Biochemist: The target is an archaeal thioredoxin-like fold domain-containing protein, and the binder is a nanobody.

Target sequence: MRNKIKVFVKGCRTCEEVLEMLEIGKCSGCELIVLSEEEEIKKYNIKVFPTIIINDKIKIEGKPNFPLICSEELYRFLEKNYSIN

Starting nanobody: QVQLVESGGGLVQPGGSLRLSCAASGFTIDGYRMAWFRQAPGKEREGVSWLRVKEDITTYVDSVKDRFTISRHNANNTVYLQMNMLKPEDTAIYYCAARDLSRRRSYGIEDYYWGQGTQVTVSS

A model of the two together, with the target as the first chain:
Amino acid sequence: MRNKIKVFVKGCRTCEEVLEMLEIGKCSGCELIVLSEEEEIKKYNIKVFPTIIINDKIKIEGKPNFPLICSEELYRFLEKNYSIN
Amino acid sequence: QVQLVESGGGLVQPGGSLRLSCAASGFTIDGYRMAWFRQAPGKEREGVSWLRVKEDITTYVDSVKDRFTISRHNANNTVYLQMNMLKPEDTAIYYCAARDLSRRRSYGIEDYYWGQGTQVTVSS
């Protein structure tokens, strides 16, 4: 499955760190979309930076305390613990 | 002794192009994450593009994707930002930044070395 990964950033230390985690860990077939425009921030009601939204179903606010290495195990974990719904 | 010197900024009409250069000295860029940031008047400094030189991994903020291209020339220890289809909202001071990837706790914007910036103005 190919994932669409949005990461909302400002010029913050944690934003740079999480962006790097995603650059290294994402699957080659996944799309990384880096967003900083106010229109997108408002549209997704983003209040914490960075925020990661995956497939519009998973939301991770701030720096995760776990690796973001692409795997089915990671996505099952995220769907269980970080689902928007 | 680490230095980053930007050049190539200027005044350009909408739809035009500019190529920024960032000459690095005091280190080899091969082990670094190189980046371009920009700051428009009254706004916070924001990331534009990132390059992990050794892995050749490039990342762009979505607002510049497909218009801007980050690249490098290792023999000259230089990073570039090719900016095409420029818009007035691209007007800003553009900063080159470099972060050493070999250091264990070298994360975030405070851990970048910064150039002094080069002005890009897009107006008719």

How does the starting design sit?

Structural biologist: All structures and binding effects here are computer predictions, not measurements. Numbering runs sequentially along each chain, without an antibody scheme. The nanobody's CDR loops face an acidic target helix bearing E16, E17, E20 and E23. Binder W50 hydrogen-bonds to target E16 and rests against L19 and V34, while framework residues V61, D62 and S63 lie along the target's stretch from I33 to E37. This design is our first template, the running best against which each mutant is compared.

Biochemist: Take R33Q/G108N. Binder R33, in CDR1, forms salt bridges with target E16 and E23 and leans on E20; G108, in CDR3, grazes target R13 and E16.

Structural biologist: It scores far below the template, with no reliable placement on the target. Glutamine can hydrogen-bond but lacks the charge to pair with glutamates, a plausible cause, though the glycine change may also matter.

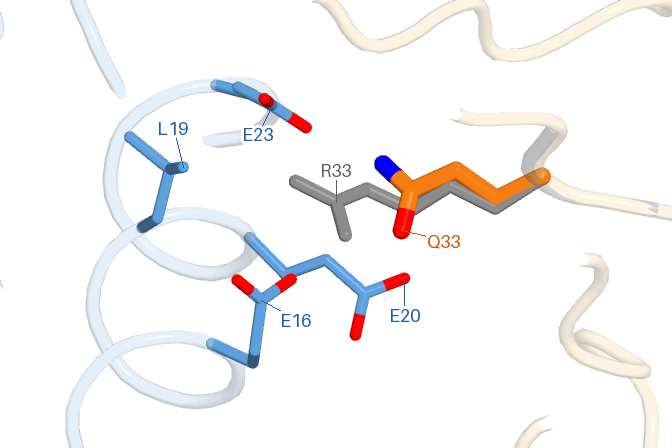
R33Q near target E16, E20 and E23, with the old side chain gray, the new one orange and target residues blue. Dashes in these pictures mark polar contacts in a single prediction; the text follows the consensus of the predictions, so the two can differ.

Biochemist: What about R52Y/E110G? In CDR2, R52 pairs with target E20 and touches I24; in CDR3, E110 pairs with target R13.

Structural biologist: Predicted binding is much weaker, and the pose is uncertain. Both mutations remove a charged partner, so their effects cannot be separated.

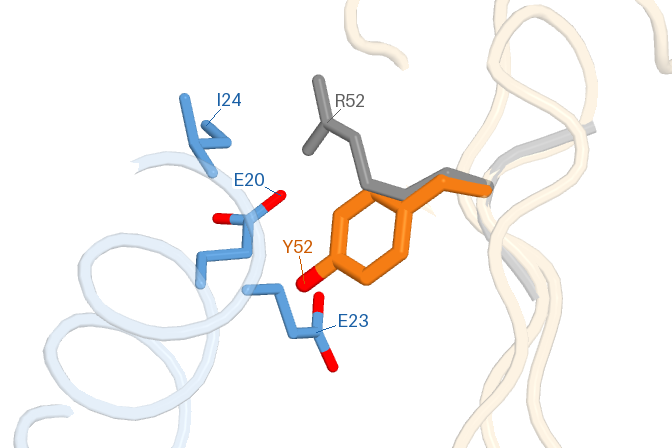
R52Y beside target E20, E23 and I24.

Biochemist: And I57V/T59H/L101E/Y107L? In CDR2, I57 brushes target E23 and T59 hydrogen-bonds to it. In CDR3, L101 skims target E20 and Y107 lies against E17.

Structural biologist: This ranks far lower, without a dependable pose. Histidine may not fit where threonine does, and the new glutamate could repel target E20.

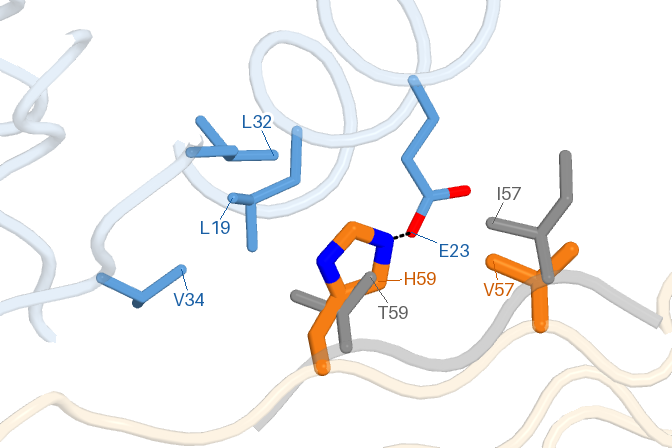
T59H and I57V near target L19, E23 and V34.

Biochemist: In R52H/R99Q/L101V/I109F, binder R52 and CDR3's R99 both start out salt-bridged to target E20. L101 is at that residue's edge, and I109 rests on target G11.

Structural biologist: By the model, it is much less likely to bind, and no clear complex emerges. Replacing both arginines with shorter, largely neutral residues probably leaves target E20 poorly compensated.

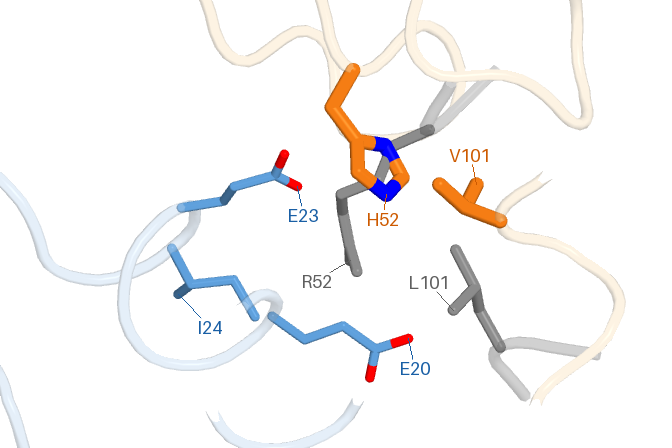
R52H and L101V near target E20, E23 and I24.

Biochemist: How does G108E/Y112N fare? G108 lightly meets target R13 and E16, while Y112, in CDR3, lies against E16 and hydrogen-bonds to it.

Structural biologist: The pair is computed to be highly unfavorable, with its position unresolved. Asparagine lacks tyrosine's reach, and the added acid may sit too near target E16.

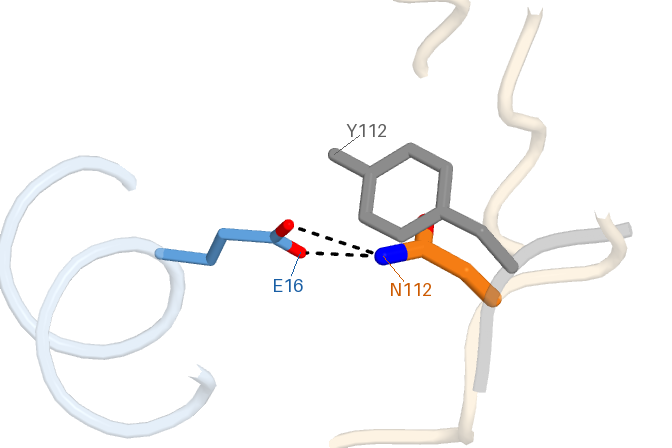
Y112N beside target E16.

Biochemist: I57K/T59K puts lysines at the light contact and the hydrogen bond with target E23. What happens?

Structural biologist: It scores far below the template and has no trustworthy pose. Positive charge alone is evidently not enough on this acidic surface; perhaps long, flexible lysine cannot reproduce threonine's close hydrogen bond.

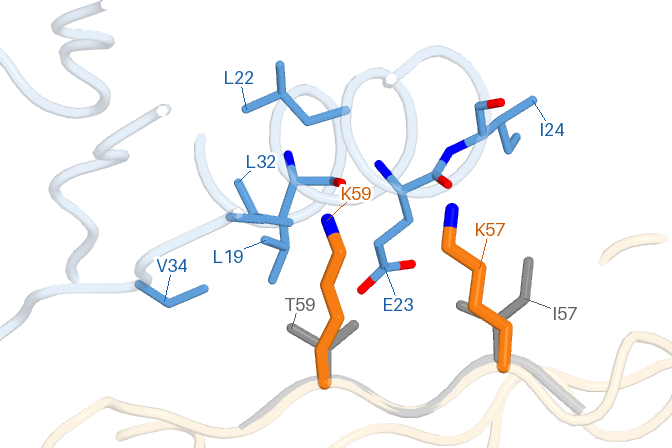
T59K and I57K near target L19, E23 and I24.

Biochemist: Consider R33L/L101E/G108Q/I109M. R33 bridges target E16 and E23, L101 grazes E20, G108 grazes R13 and E16, and I109 touches G11.

Structural biologist: Predicted binding is far weaker, with no settled arrangement. Leucine offers the glutamates no polar partner and L101E adds like charge, though neither is tested alone.

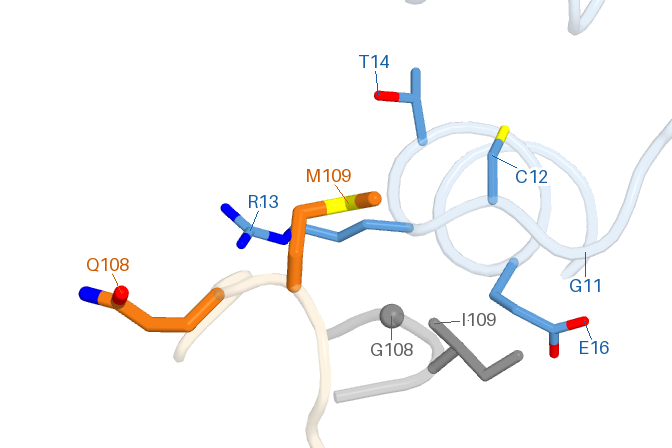
I109M and G108Q near target G11, R13 and E16.

Biochemist: What if aromatics replace the arginines that pair with target E16, E23 and E20, as in R33F/R99Y?

Structural biologist: The mutant ranks far lower and cannot be placed reliably. Rings supply bulk, but presumably cannot stand in for charge among these carboxylates.

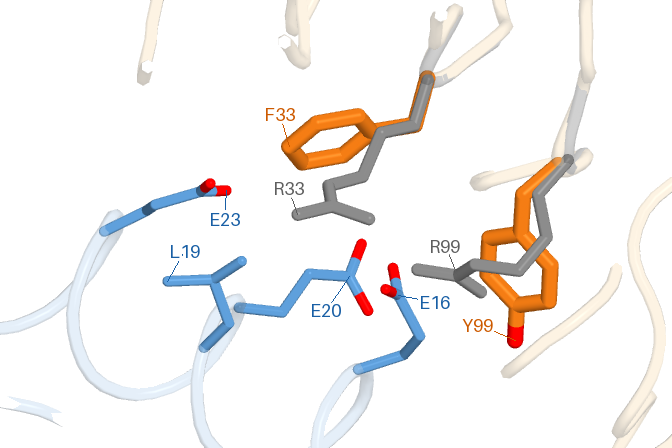
R33F and R99Y facing target E16, E20 and E23.

Biochemist: And R33A/R52Y/Y107A/G108K? The arginines engage target E16, E20 and E23, Y107 touches E17, and G108 skirts R13 and E16.

Structural biologist: The model makes it much less likely to bind and leaves the pose in doubt. The alanines strip away contact surface, and a lysine elsewhere apparently cannot replace the arginines.

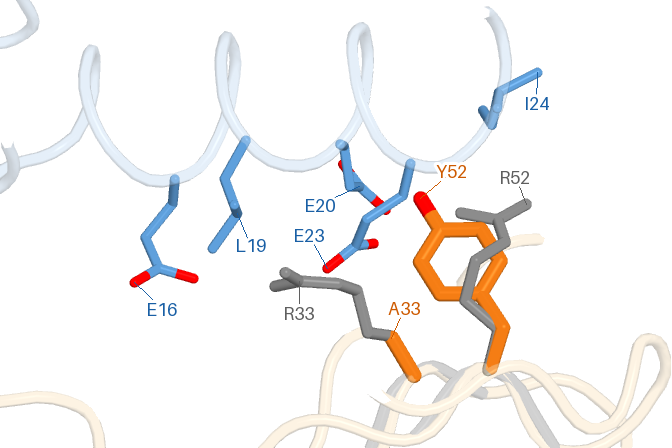
R52Y and R33A near target E16, E20, E23 and I24.

Biochemist: R33H/R99H puts histidines at the salt bridges to target E16, E23 and E20. How does that compare?

Structural biologist: It is computed to be strongly unfavorable, with no convincing pose. Histidine is shorter than arginine and mostly uncharged at neutral pH, which likely explains the drop.

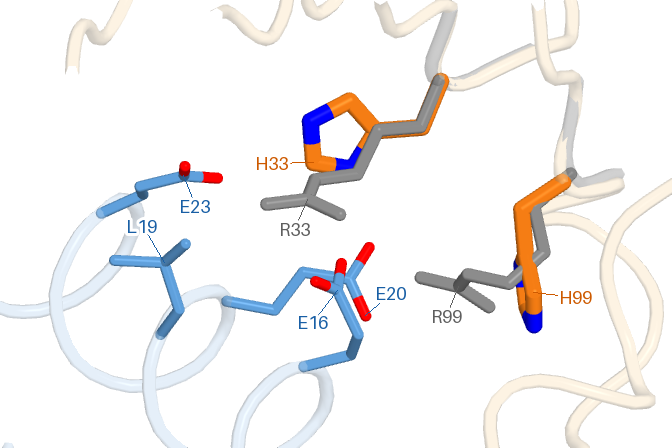
R33H and R99H facing target E16, E20 and E23.

Biochemist: Then R52Y/Y112D, where R52 meets target E20 and I24, and Y112 hydrogen-bonds to E16?

Structural biologist: That scores far below the template, and its placement is uncertain. Aspartate would turn a hydrogen-bond donor into a like charge facing target E16, although R52Y may contribute.

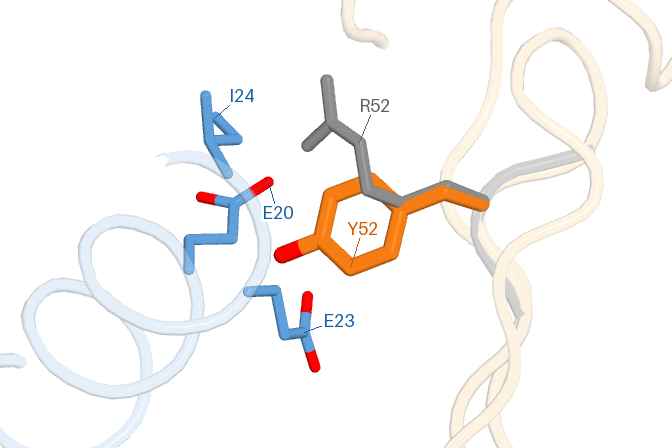
R52Y near target E20, E23 and I24.

Biochemist: R52Y/T59E changes that same partner of target E20, along with the hydrogen bond to E23.

Structural biologist: Predicted binding is much weaker, with no firm pose. Glutamate probably repels target E23, and the lost arginine makes CDR2 more negative still. The template remains the starting design.

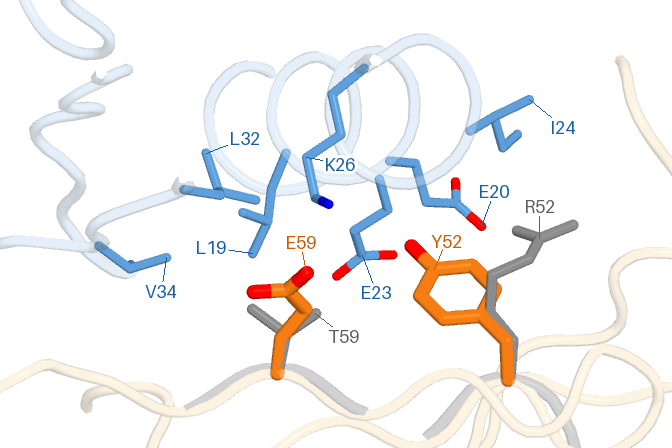
R52Y and T59E near target E20, E23 and I24.

Biochemist: What about R105Y/S106T? Neither CDR3 residue has a steady contact with the target.

Structural biologist: It ranks higher and becomes the template. Y105 lies against target R13, E17 and E20 and hydrogen-bonds to E20, while the backbone of T106 hydrogen-bonds to R13. Tyrosine's broad ring and hydroxyl seem to suit this helix face, though the two mutations share the credit. Binder R52 loses its salt bridge to target E20, so that particular bridge appears dispensable here.

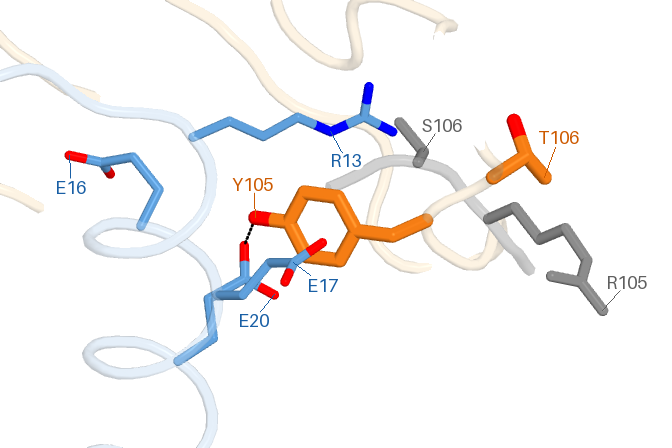
R105Y and S106T beside target R13, E16, E17 and E20.

Biochemist: On that template, take R33H/T59I/I109L/Y112R. R33 now pairs with target E16, E20 and E23, T59 bonds to E23, I109 brushes R13, and Y112 bonds to E16.

Structural biologist: It is far less likely to bind, by the model, and has no dependable placement. Losing R33's charge and both hydroxyls probably dismantles much of the polar network.

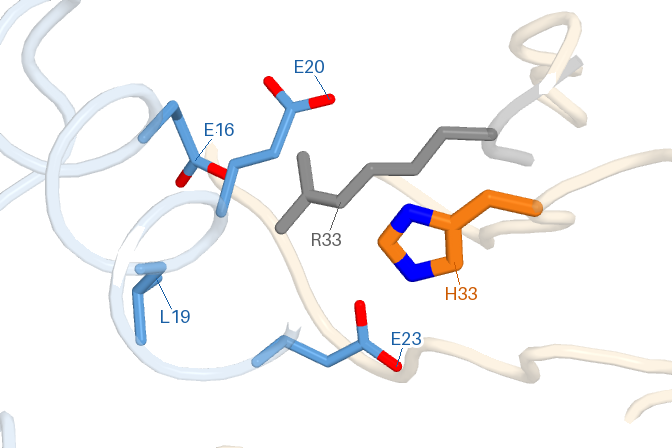
R33H near target E16, L19, E20 and E23.

Biochemist: And R33H/I109Q, which changes just that glutamate-bridging arginine and the light contact with target R13?

Structural biologist: It scores far below the template, its pose unresolved. Since I109 contributes little contact here, R33H is the likelier cause.

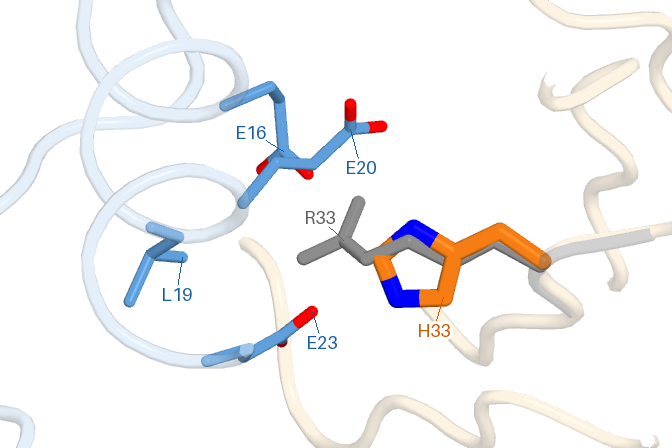
R33H facing target E16, E20 and E23.

Biochemist: How about I57M/E110G? I57 only skims target E23, and in this template E110 has no steady contact.

Structural biologist: The pair is computed to be favorable and is carried forward. M57 settles against target E23, perhaps through its longer reach, and G110 grazes R13. Binder R52 regains its bridge to target E20, and I109 meets E16 and E17, while R33 lets go of E20 and Y105 of E17. E110G also appeared in the much lower-ranking R52Y/E110G, so either R52Y was the problem there or E110 mattered more while it still paired with R13.

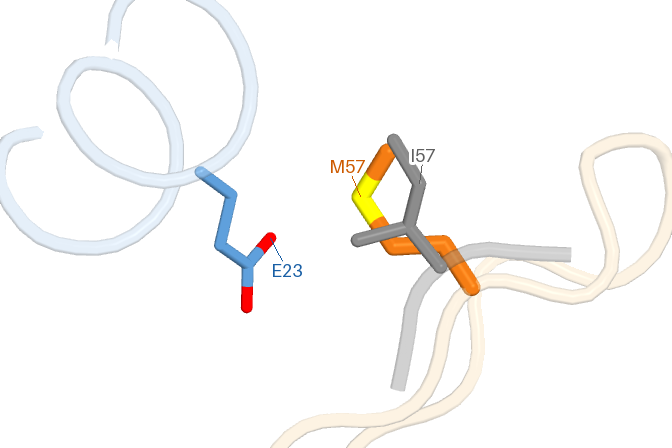
I57M beside target E23.

Biochemist: Now D30S/L101T/S102A/I109D. D30 in CDR1 and S102 in CDR3 make no steady contact, and L101 grazes target E20. I109 touches target E16 and E17, and its backbone hydrogen-bonds to R13.

Structural biologist: Predicted binding is stronger, so this becomes the template. S30, A102 and D109 have no steady contacts, and T101 still only grazes target E20. Elsewhere, binder R33 returns to target E20, and Y105 lies against E16 and E17. The loop may settle better around Y105, but the mutated residues' own contacts do not explain the gain.

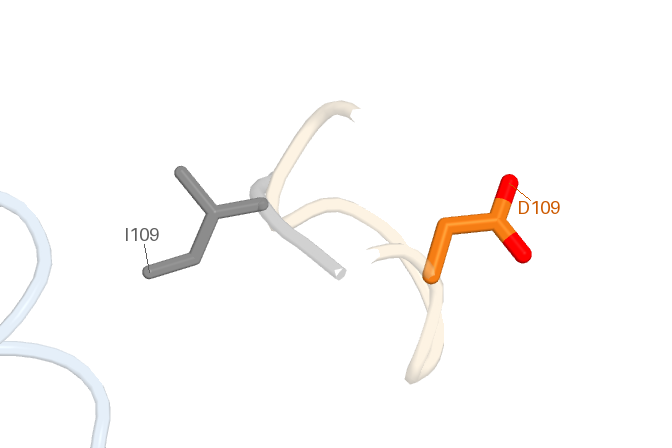
I109D, with no target residue close enough to be drawn.

Biochemist: And R33L/R99F/D111W/Y112F? R33 pairs with target E16 and E23, R99 with E20, and CDR3's D111 with R13, while Y112 hydrogen-bonds to E16.

Structural biologist: It ranks far lower, with no credible pose, so the template stands. Every replacement trades a charge or hydroxyl for a hydrophobic group, probably leaving the target's charges without partners.

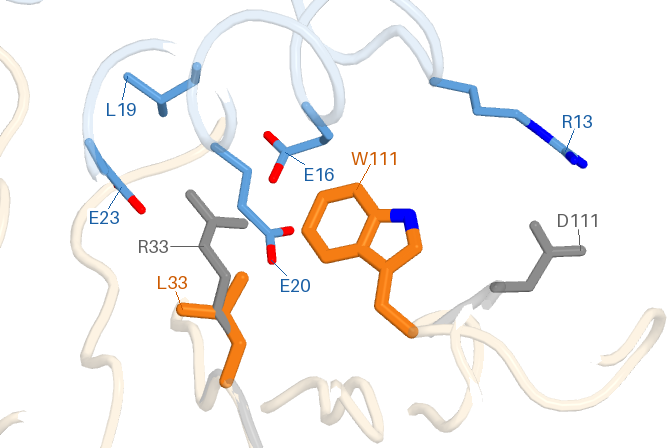
R33L and D111W near target R13, E16, E20 and E23.

Biochemist: Which design comes out best overall?

Structural biologist: The one combining R105Y/S106T, I57M/E110G and D30S/L101T/S102A/I109D. It ranks far higher than the start, and its predicted interface is confident.

Final nanobody: QVQLVESGGGLVQPGGSLRLSCAASGFTISGYRMAWFRQAPGKEREGVSWLRVKEDMTTYVDSVKDRFTISRHNANNTVYLQMNMLKPEDTAIYYCAARDTARRYTYGDGDYYWGQGTQVTVSS

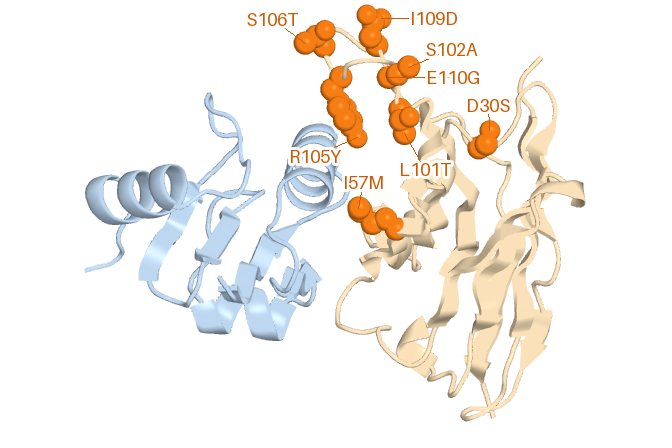
The whole final complex, with the target pale blue, the binder pale orange and side chains that differ from the start as orange spheres.

Biochemist: So what does this target want from a binder?

Structural biologist: The predictions favor arginines at binder positions 33, 52 and 99, facing target E16, E20 and E23, with hydrogen bonds from T59 to target E23 and from W50 and Y112 to E16. Every mutant replacing one of those arginines, T59 or Y112 ranks far lower, though always with accompanying mutations.

Around that core, they favor tyrosine at 105 along target E16, E17 and E20, methionine at 57 against E23, and an acidic partner for target R13, finally D111. Binder W50 also covers target L19 and V34, V61 touches V34, D62 pairs its backbone with V34, and S63 bonds to E37; those positions are never varied.

The predictions argue against swapping the core arginines for neutral or hydrophobic residues, pointing acids at the target's glutamates, or assuming that any added positive charge helps. The gains come from positions with loose or absent contacts, and from I109, with the core side chains kept in place.